# Antibody Fv designs against an HTH cro/C1-type domain-containing protein

Target, HTH cro/C1-type domain-containing protein: MISYKKLWHVLLDKDLKKKDLIMLAGVSSYTISKLNRGDNVTTDVLQRICKGLDCDLSDIMELVPDEDESTARD

Starting Fv, with VH and VL each numbered sequentially: VH: EVQLVQSGAEVKKPGESLKISCKGSGYNFTRSIVGWVRQMPGKGLEWMGMINIRLGIIYYSEKFKVQVTISADKSISTAYLQWSSLKASDTAMYYCARGRLKWPGILFYWGQGTLVTVSS VL: DIVMTQTPLSLSVTPGQPASISCRSSQSLLDDDGDNDLHWYLQKPGQSPQLLIYEASNRASGVPDRFSGSGSGTDFTLKISRVEAEDVGVYYCMQTLQLPLTFGQGTKVEIK

Structure prediction before any mutation:
Amino acid sequence: MISYKKLWHVLLDKDLKKKDLIMLAGVSSYTISKLNRGDNVTTDVLQRICKGLDCDLSDIMELVPDEDESTARD
Amino acid sequence: EVQLVQSGAEVKKPGESLKISCKGSGYNFTRSIVGWVRQMPGKGLEWMGMINIRLGIIYYSEKFKVQVTISADKSISTAYLQWSSLKASDTAMYYCARGRLKWPGILFYWGQGTLVTVSS
Amino acid sequence: DIVMTQTPLSLSVTPGQPASISCRSSQSLLDDDGDNDLHWYLQKPGQSPQLLIYEASNRASGVPDRFSGSGSGTDFTLKISRVEAEDVGVYYCMQTLQLPLTFGQGTKVEIK
């Protein structure tokens, strides 16, 4: 599964709040909720976040094992 | 020193086009939000919209979104407010203002204003 | 749109006396980060607006401590503990909780 915990750390390191990302990256509060749950977002959203924060995809996301399934799904 | 310098006063007739400018200096213009605020003579402040410079994403107040165009040219650190056809009711002072990366909706630095007069 | 209502719309103050301006919003301005997204500006005669208070109670850089902001949710107050001649102008509250950003009508402060 995909984790966005790195994204929240990037915000904290830049002294930014989740609400700042809405305007900086043009995302909705609904999109923030999806990121919190680890739900799918479009690559366009991810690109806007990276451009808004001046970082790379690897700075905001990572692949983590599914704890309950012990199998990765492609 | 953070500065926002706006283009000079304009006197226009109804139906004419106009593009006014706001040049930012003393900060990273590309990593900023530029907002536009209207003040009609003797009236209060009205938020017209803003542009996220880096992403080119524009937010309009519904009242203004068909009346004006907001844009920017990153290469010369300049934001623009543009009318295709001015009306007498567009007579007002127009301010540009800058938001920071942190608190992009808060307008910390303001230009000197551009007075636009539209009369027959 | 969030409607911002200021009272009074005009205020005449004897120099050295306190002044108080109220701003009420049509819905709560408390955000998910725990901040009140309400800000105060002063427009002195013939000048551009300048930020005085951000997020209800924080003074902007260079703003004298005679200016203070308070309130939460829907009701906010700007206080000037001792009005000086340089404080004349029009005071505006503004919300940044949601788009469109909206201002109050303004409160004109004059010296008697």
């Amino acid at each position: 599964m995909i984790s966005y915990k790195k994204l929240w750390h990037v915000l904290l390191d830049k002294d930014l709040k989740k609400k700042d990302l809405i305007m900086l990256a043009g995302v909705s509060s609904y999109t923030i909720s999806k990121l919190n749950r680890g739900d799918n977002v479009t690559t366009d959203v991810l690109q806007r976040i990276c451009k808004g924060l001046d970082c790379d995809l690897s700075d905001i996301m990572e692949l983590v094992p599914d704890e309950d399934e012990s199998t990765a799904r492609d | 020193e953070v500065q926002l310098v706006q283009s000079g006063a304009e006197v226009k007739k109804p139906g004419e086009s106009l593009k006014i400018s706001c040049k930012g200096s003393g900060y990273n213009f590309t990593r900023s939000i530029v907002g536009w605020v209207r003040q009609m003579p003797g009236k209060g402040l009205e938020w017209m919209g803003m542009i996220n410079i880096r992403l080119g994403i524009i937010y309009y107040s519904e009242k203004f979104k068909v009346q004006v165009t907001i844009s920017a040219d990153k290469s010369i650190s300049t934001a623009y407010l543009q009318w295709s056809s001015l009306k007498a009711s567009d007579t007002a002072m127009y301010y540009c203002a800058r938001g920071r990366l942190k608190w992009p909706g808060i307008l910390f630095y303001w230009g000197q204003g551009t007075l636009v007069t539209v009369s027959s | 749109d969030i409607v911002m209502t200021q009272t009074p719309l005009s205020l005449s103050v004897t120099p050295g006396q306190p002044a108080s301006i109220s701003c009420r919003s049509s819905q709560s301005l408390l955000d998910d980060d725990g901040d009140n997204d309400l800000h105060w500006y002063l427009q002195k005669p013939g000048q551009s607006p300048q930020l005085l208070i951000y997020e209800a109670s924080n003074r902007a850089s260079g703003v004298p401590d005679r200016f203070s902001g308070s309130g939460s949710g829907t009701d906010f107050t700007l206080k000037i503990s001792r009005v000086e001649a340089e404080d004349v102008g029009v005071y505006y509250c503004m919300q940044t909780l949601q788009l469109p950003l909206t201002f109050g009508q303004g409160t004109k402060v004059e010296i008697k």

Every structure, gain, loss and neutral result described here is a computational estimate, not a measurement.

1. VH N52F replaces a CDR-H2 asparagine that hydrogen-bonds to the backbone of target M23. The edit is predicted to be damaging, and the starting Fv remains the parent sequence. The complex cannot be modelled reliably, so the new contacts are unknown. A phenylalanine side chain cannot form the original hydrogen bond, which may explain the loss.

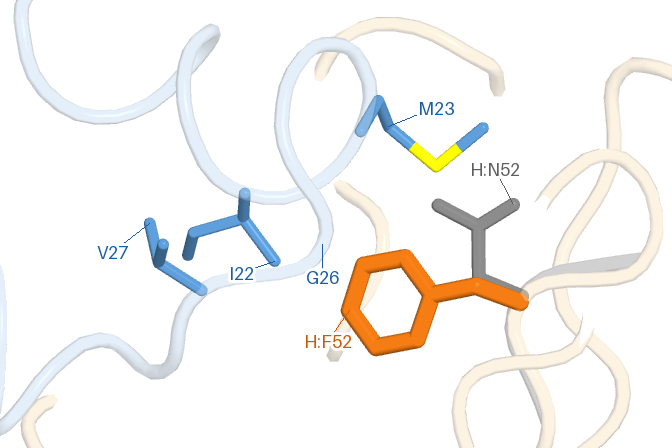
VH N52F near target I22, M23, G26 and V27, with the old binder laid onto the new pose, the old side chain gray, the new one orange and target residues blue. Each close-up shows one of several predicted models, with close polar atoms joined by dashes; the text counts only contacts that most of the models share.

2. VH P104A and VL D37N change a CDR-H3 proline resting against target M23 and a CDR-L1 aspartate salt-bridged to target K19. The pair is predicted to be tolerated, with no clear gain, and is not kept. The alanine still contacts M23, while the asparagine holds K19 through a hydrogen bond in place of the charge pair. Both edits could be neutral, or their effects could cancel.

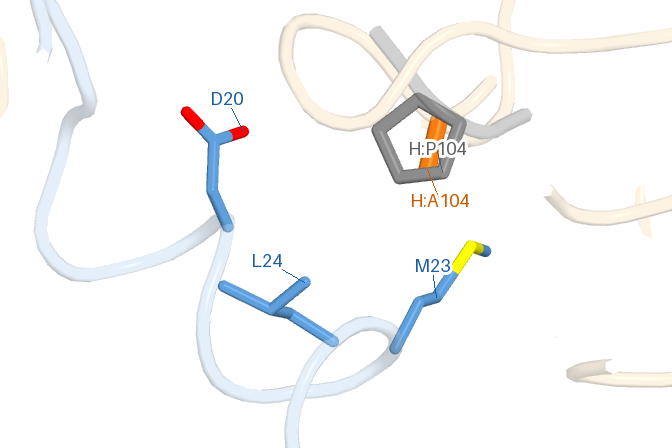
VH P104A beside target D20, M23 and L24.

3. VH I33Y enlarges a CDR-H1 residue that grazes target M23, and VL D31E lengthens a CDR-L1 aspartate paired with target K19. The design underperforms in silico and is dropped. It yields no dependable binding geometry. The tyrosine may crowd the interface, or the glutamate may misplace its charge, but neither edit can be singled out.

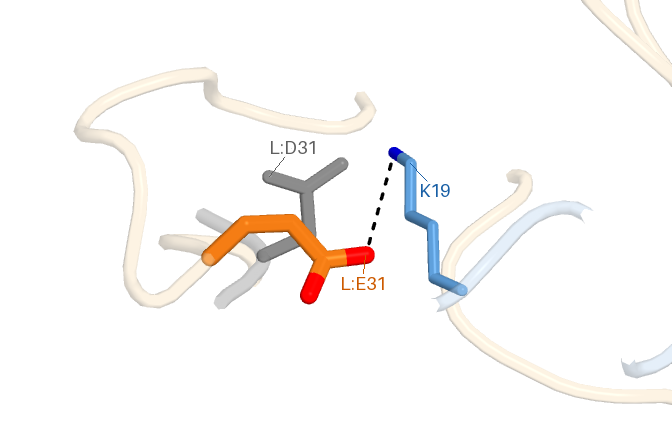
VL D31E beside target K19.

4. VH P104A, now alone, replaces the proline lying against target M23. It is predicted to strengthen binding, and this design becomes the parent sequence. The alanine touches both target M23 and L24, while target K17 gains a contact with VH K102 and a salt bridge with VL E55. Removing the proline ring may let CDR-H3 settle more closely. Comparison with design 2 suggests that VL D37N cancels this benefit, so the charge at VL 37 probably matters.

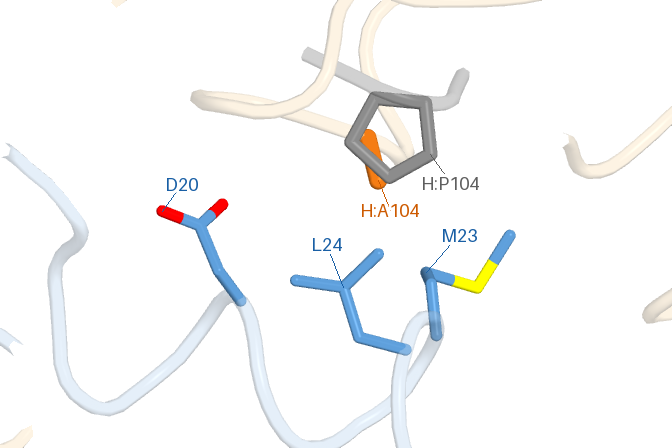
VH P104A with target D20, M23 and L24.

5. VL D37W removes the aspartate that touches and salt-bridges target K19, and VL L99M alters a CDR-L3 leucine in contact with target I22. Together they are expected to reduce affinity, and neither is carried forward. The placement of the Fv becomes uncertain. Exchanging a useful charge for a bulky ring is a plausible cause, consistent with design 2, although the methionine may also contribute.

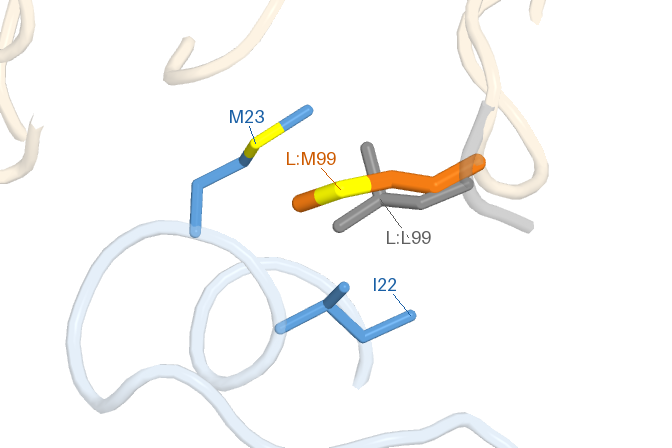
VL L99M near target I22 and M23.

6. VH L55F changes a CDR-H2 leucine nestled against target A25, R48 and K51, while VL D35M changes a CDR-L1 aspartate bridging target K17 and K19. The design is predicted to bind more weakly, so the parent sequence stands. There is no trustworthy model of its contacts. Methionine cannot balance the lysine charges and phenylalanine may fit poorly, so either edit could be responsible.

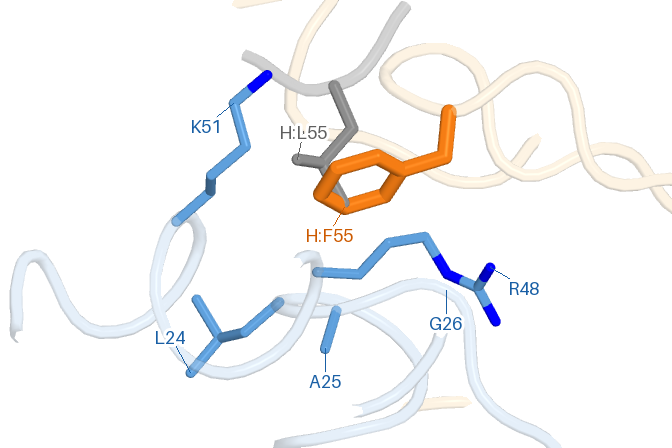
VH L55F among target L24, A25, G26, R48 and K51.

7. VL L97Y replaces a CDR-L3 leucine that only brushes target I22 and S29. The edit is predicted to be tolerated, performing about as well as the parent sequence, and is not adopted. The tyrosine lies against S29. A ring probably gains little from meeting such a small, polar side chain.

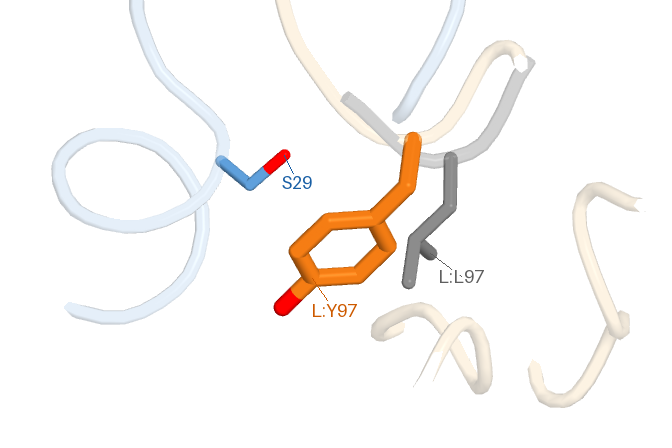
VL L97Y beside target S29.

8. VH A104L enlarges the alanine that contacts target M23 and L24. It is predicted to weaken binding, and the alanine stays. The leucine meets target I22 and M23 instead, and VH R54 gains a hydrogen bond to the backbone of target G52. However, VH K102 loses its contact with target K17, VL D33 its contact with target K18, and VL D32 its hydrogen bond to target S33. The extra bulk appears to shift the Fv, which fits alanine being favored over both proline and leucine here.

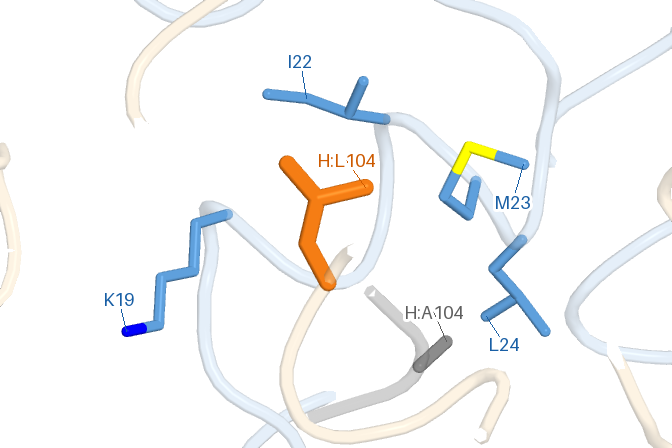
VH A104L near target K19, I22, M23 and L24.

9. VH S32G changes a CDR-H1 serine with no persistent target contact. It comes with VH R54K in CDR-H2, where the arginine leans on target K51, hydrogen-bonds to its backbone and salt-bridges target D54. The design outperforms the parent sequence in silico by a wide margin and replaces it. The lysine keeps the hydrogen bond and salt bridge but not the packing, and the glycine makes no lasting contact. These contacts do not explain the gain, and neither edit can be credited alone.

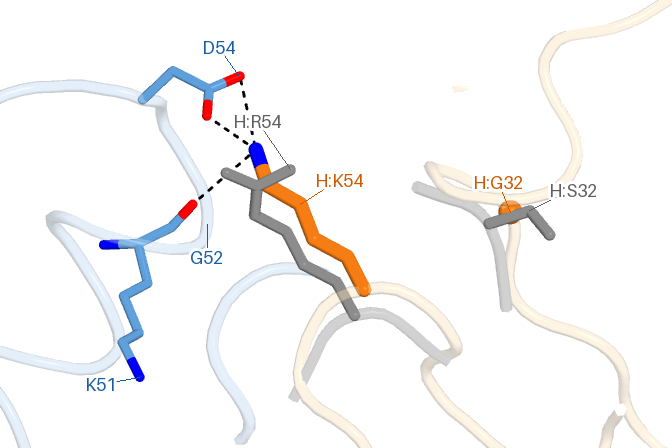
VH R54K and VH S32G with target K51, G52 and D54.

10. VH W103G strips the side chain from a CDR-H3 tryptophan whose backbone hydrogen-bonds to target D20. The edit is predicted to be severely damaging and is discarded. The backbone bond survives, and VH Y59 gains packing and a hydrogen bond at target G26, but VL D37 and VL L99 lose their packing against target K19 and I22, respectively. The tryptophan may brace the loop and the neighboring VL surface in a way that flexible glycine cannot.

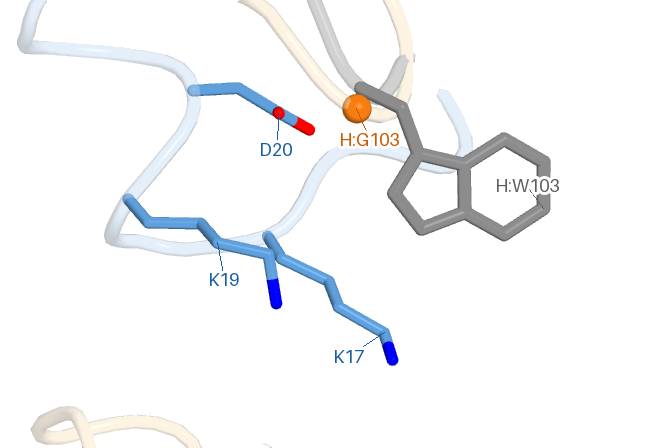
VH W103G near target K17, K19 and D20.

11. VH L101P replaces a CDR-H3 leucine that sits against target L24. It is predicted to be advantageous and joins the parent sequence. The proline makes only glancing contact with target L16, D20 and L24, so direct packing does not account for the improvement. Its restricted backbone may help hold the loop in a shape suited to binding.

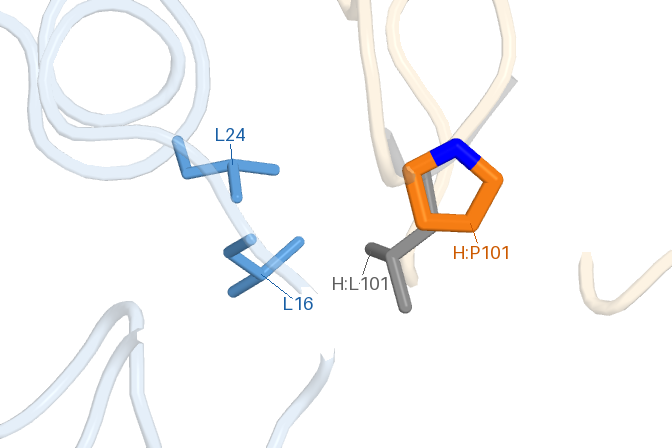
VH L101P near target L16 and L24.

12. VH K102E reverses the charge of a CDR-H3 lysine that lies along target D15 and K17 and salt-bridges D15. VL D32M replaces a CDR-L1 aspartate that touches target I32 and S33 and hydrogen-bonds to the side chain and backbone of S33. The pair is expected to reduce affinity sharply and is not kept. The glutamate has no stable partner, and the methionine contacts target K18 and I32 without those hydrogen bonds. VH I33 also loses target L24, and VH A104 loses target D20 and M23. Repulsion from target D15 and the lost polar bonds are both plausible causes.

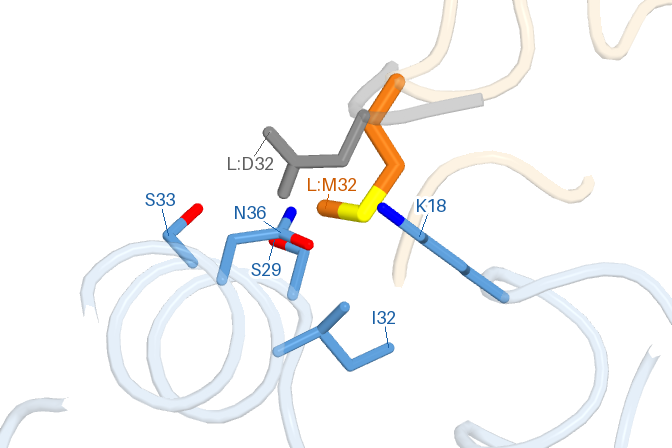
VL D32M among target K18, S29, I32, S33 and N36.

13. VH G105T adds a side chain to a CDR-H3 glycine that just reaches target M23. The design is predicted to bind much more weakly, so the glycine is retained. The threonine presses against M23, while VL L101 loses its own contact with that methionine. The branched side chain may disrupt existing packing, or the loop may need a backbone shape that favors glycine.

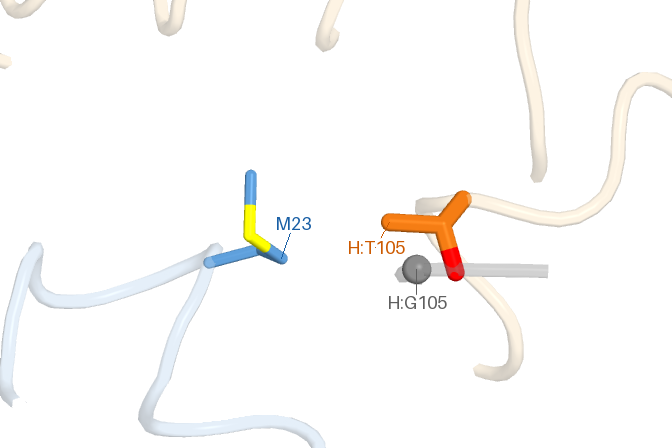
VH G105T beside target M23.

14. VH N52W and VH K54Y put aromatic rings into CDR-H2. In the parent sequence, the asparagine hydrogen-bonds to the backbone of target M23 and L24, while the lysine bonds to the backbone of target K51 and G52 and salt-bridges target D54. The design greatly underperforms in silico and is dropped. The tryptophan bonds to the backbone of target I22 and M23 and touches G26, but the tyrosine merely rests on K51. Contacts of VH I33, K102 and A104 with target L24, K17 and D20, respectively, disappear. Lost polar anchoring at VH 54 may be responsible, as may bulk at VH 52, which would also fit design 1.

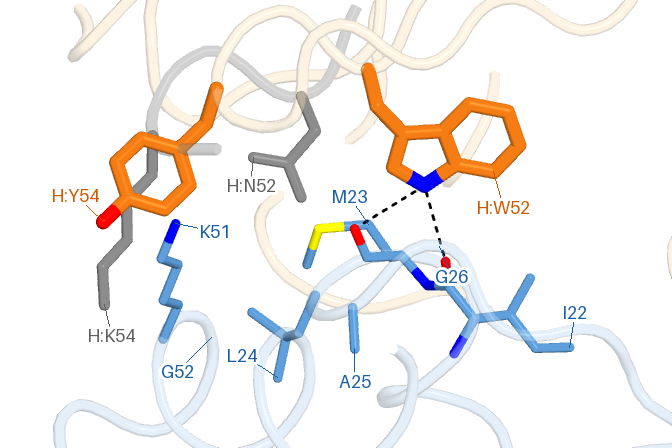
VH N52W and VH K54Y with target I22 through G26, K51 and G52.

15. VL E55Y replaces a CDR-L2 glutamate salt-bridged to target K17 and K19. It is predicted to weaken binding substantially, and the parent sequence is unchanged. The tyrosine lies against K19, which also gains packing from VL D31 and D35 and a salt bridge from VL D33. Yet VH I33, K102 and A104 lose the same contacts as in design 14. The glutamate probably helps position the whole Fv by engaging both lysines, a role that extra contacts with K19 do not replace.

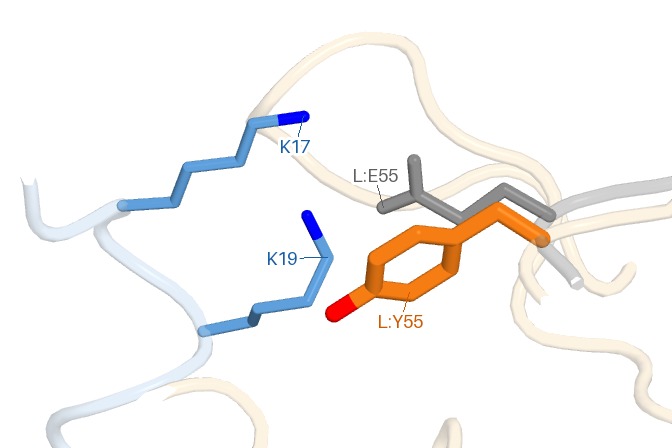
VL E55Y beside target K17 and K19.

Design 11 is the best overall and is predicted to bind far more tightly than the starting Fv, with a confidently modelled interface. It carries VH S32G, R54K, L101P and P104A, with VL unchanged.

Final sequence: VH: EVQLVQSGAEVKKPGESLKISCKGSGYNFTRGIVGWVRQMPGKGLEWMGMINIKLGIIYYSEKFKVQVTISADKSISTAYLQWSSLKASDTAMYYCARGRPKWAGILFYWGQGTLVTVSS VL: DIVMTQTPLSLSVTPGQPASISCRSSQSLLDDDGDNDLHWYLQKPGQSPQLLIYEASNRASGVPDRFSGSGSGTDFTLKISRVEAEDVGVYYCMQTLQLPLTFGQGTKVEIK

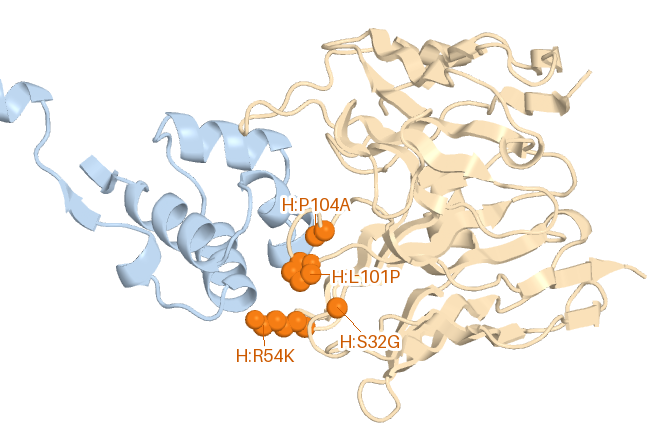
The whole final complex, with the target pale blue, the binder pale orange and side chains that differ from the start as orange spheres.

The predictions favor an acidic VL surface around target K17 and K19. VL D31, D35, D37 and E55 supply salt bridges, VL D33 bonds to the nearby target backbone, and VL D32 bonds to target S33. The evidence for keeping a negative charge is clearest at VL 55, followed by VL 37.

Around target I22, M23 and L24, the favored interface uses nonaromatic hydrophobic side chains: VH I33, M50 and A104, and VL L99 and L101. Beside them, the compact amide of VH N52 bonds to the target backbone, and VH L55 covers target A25. Positive charges meet the target's acidic residues, with VH R31 and K54 facing target D54 and VH K102 facing target D15.

In CDR-H3, the predictions prefer proline at VH 101, tryptophan at 103, alanine at 104 and glycine at 105, probably for loop shape as well as contact. They disfavor aromatic rings at VH 52, added bulk at VH 104 or 105, removal of the VH 103 side chain, and trading salt bridges for uncharged packing.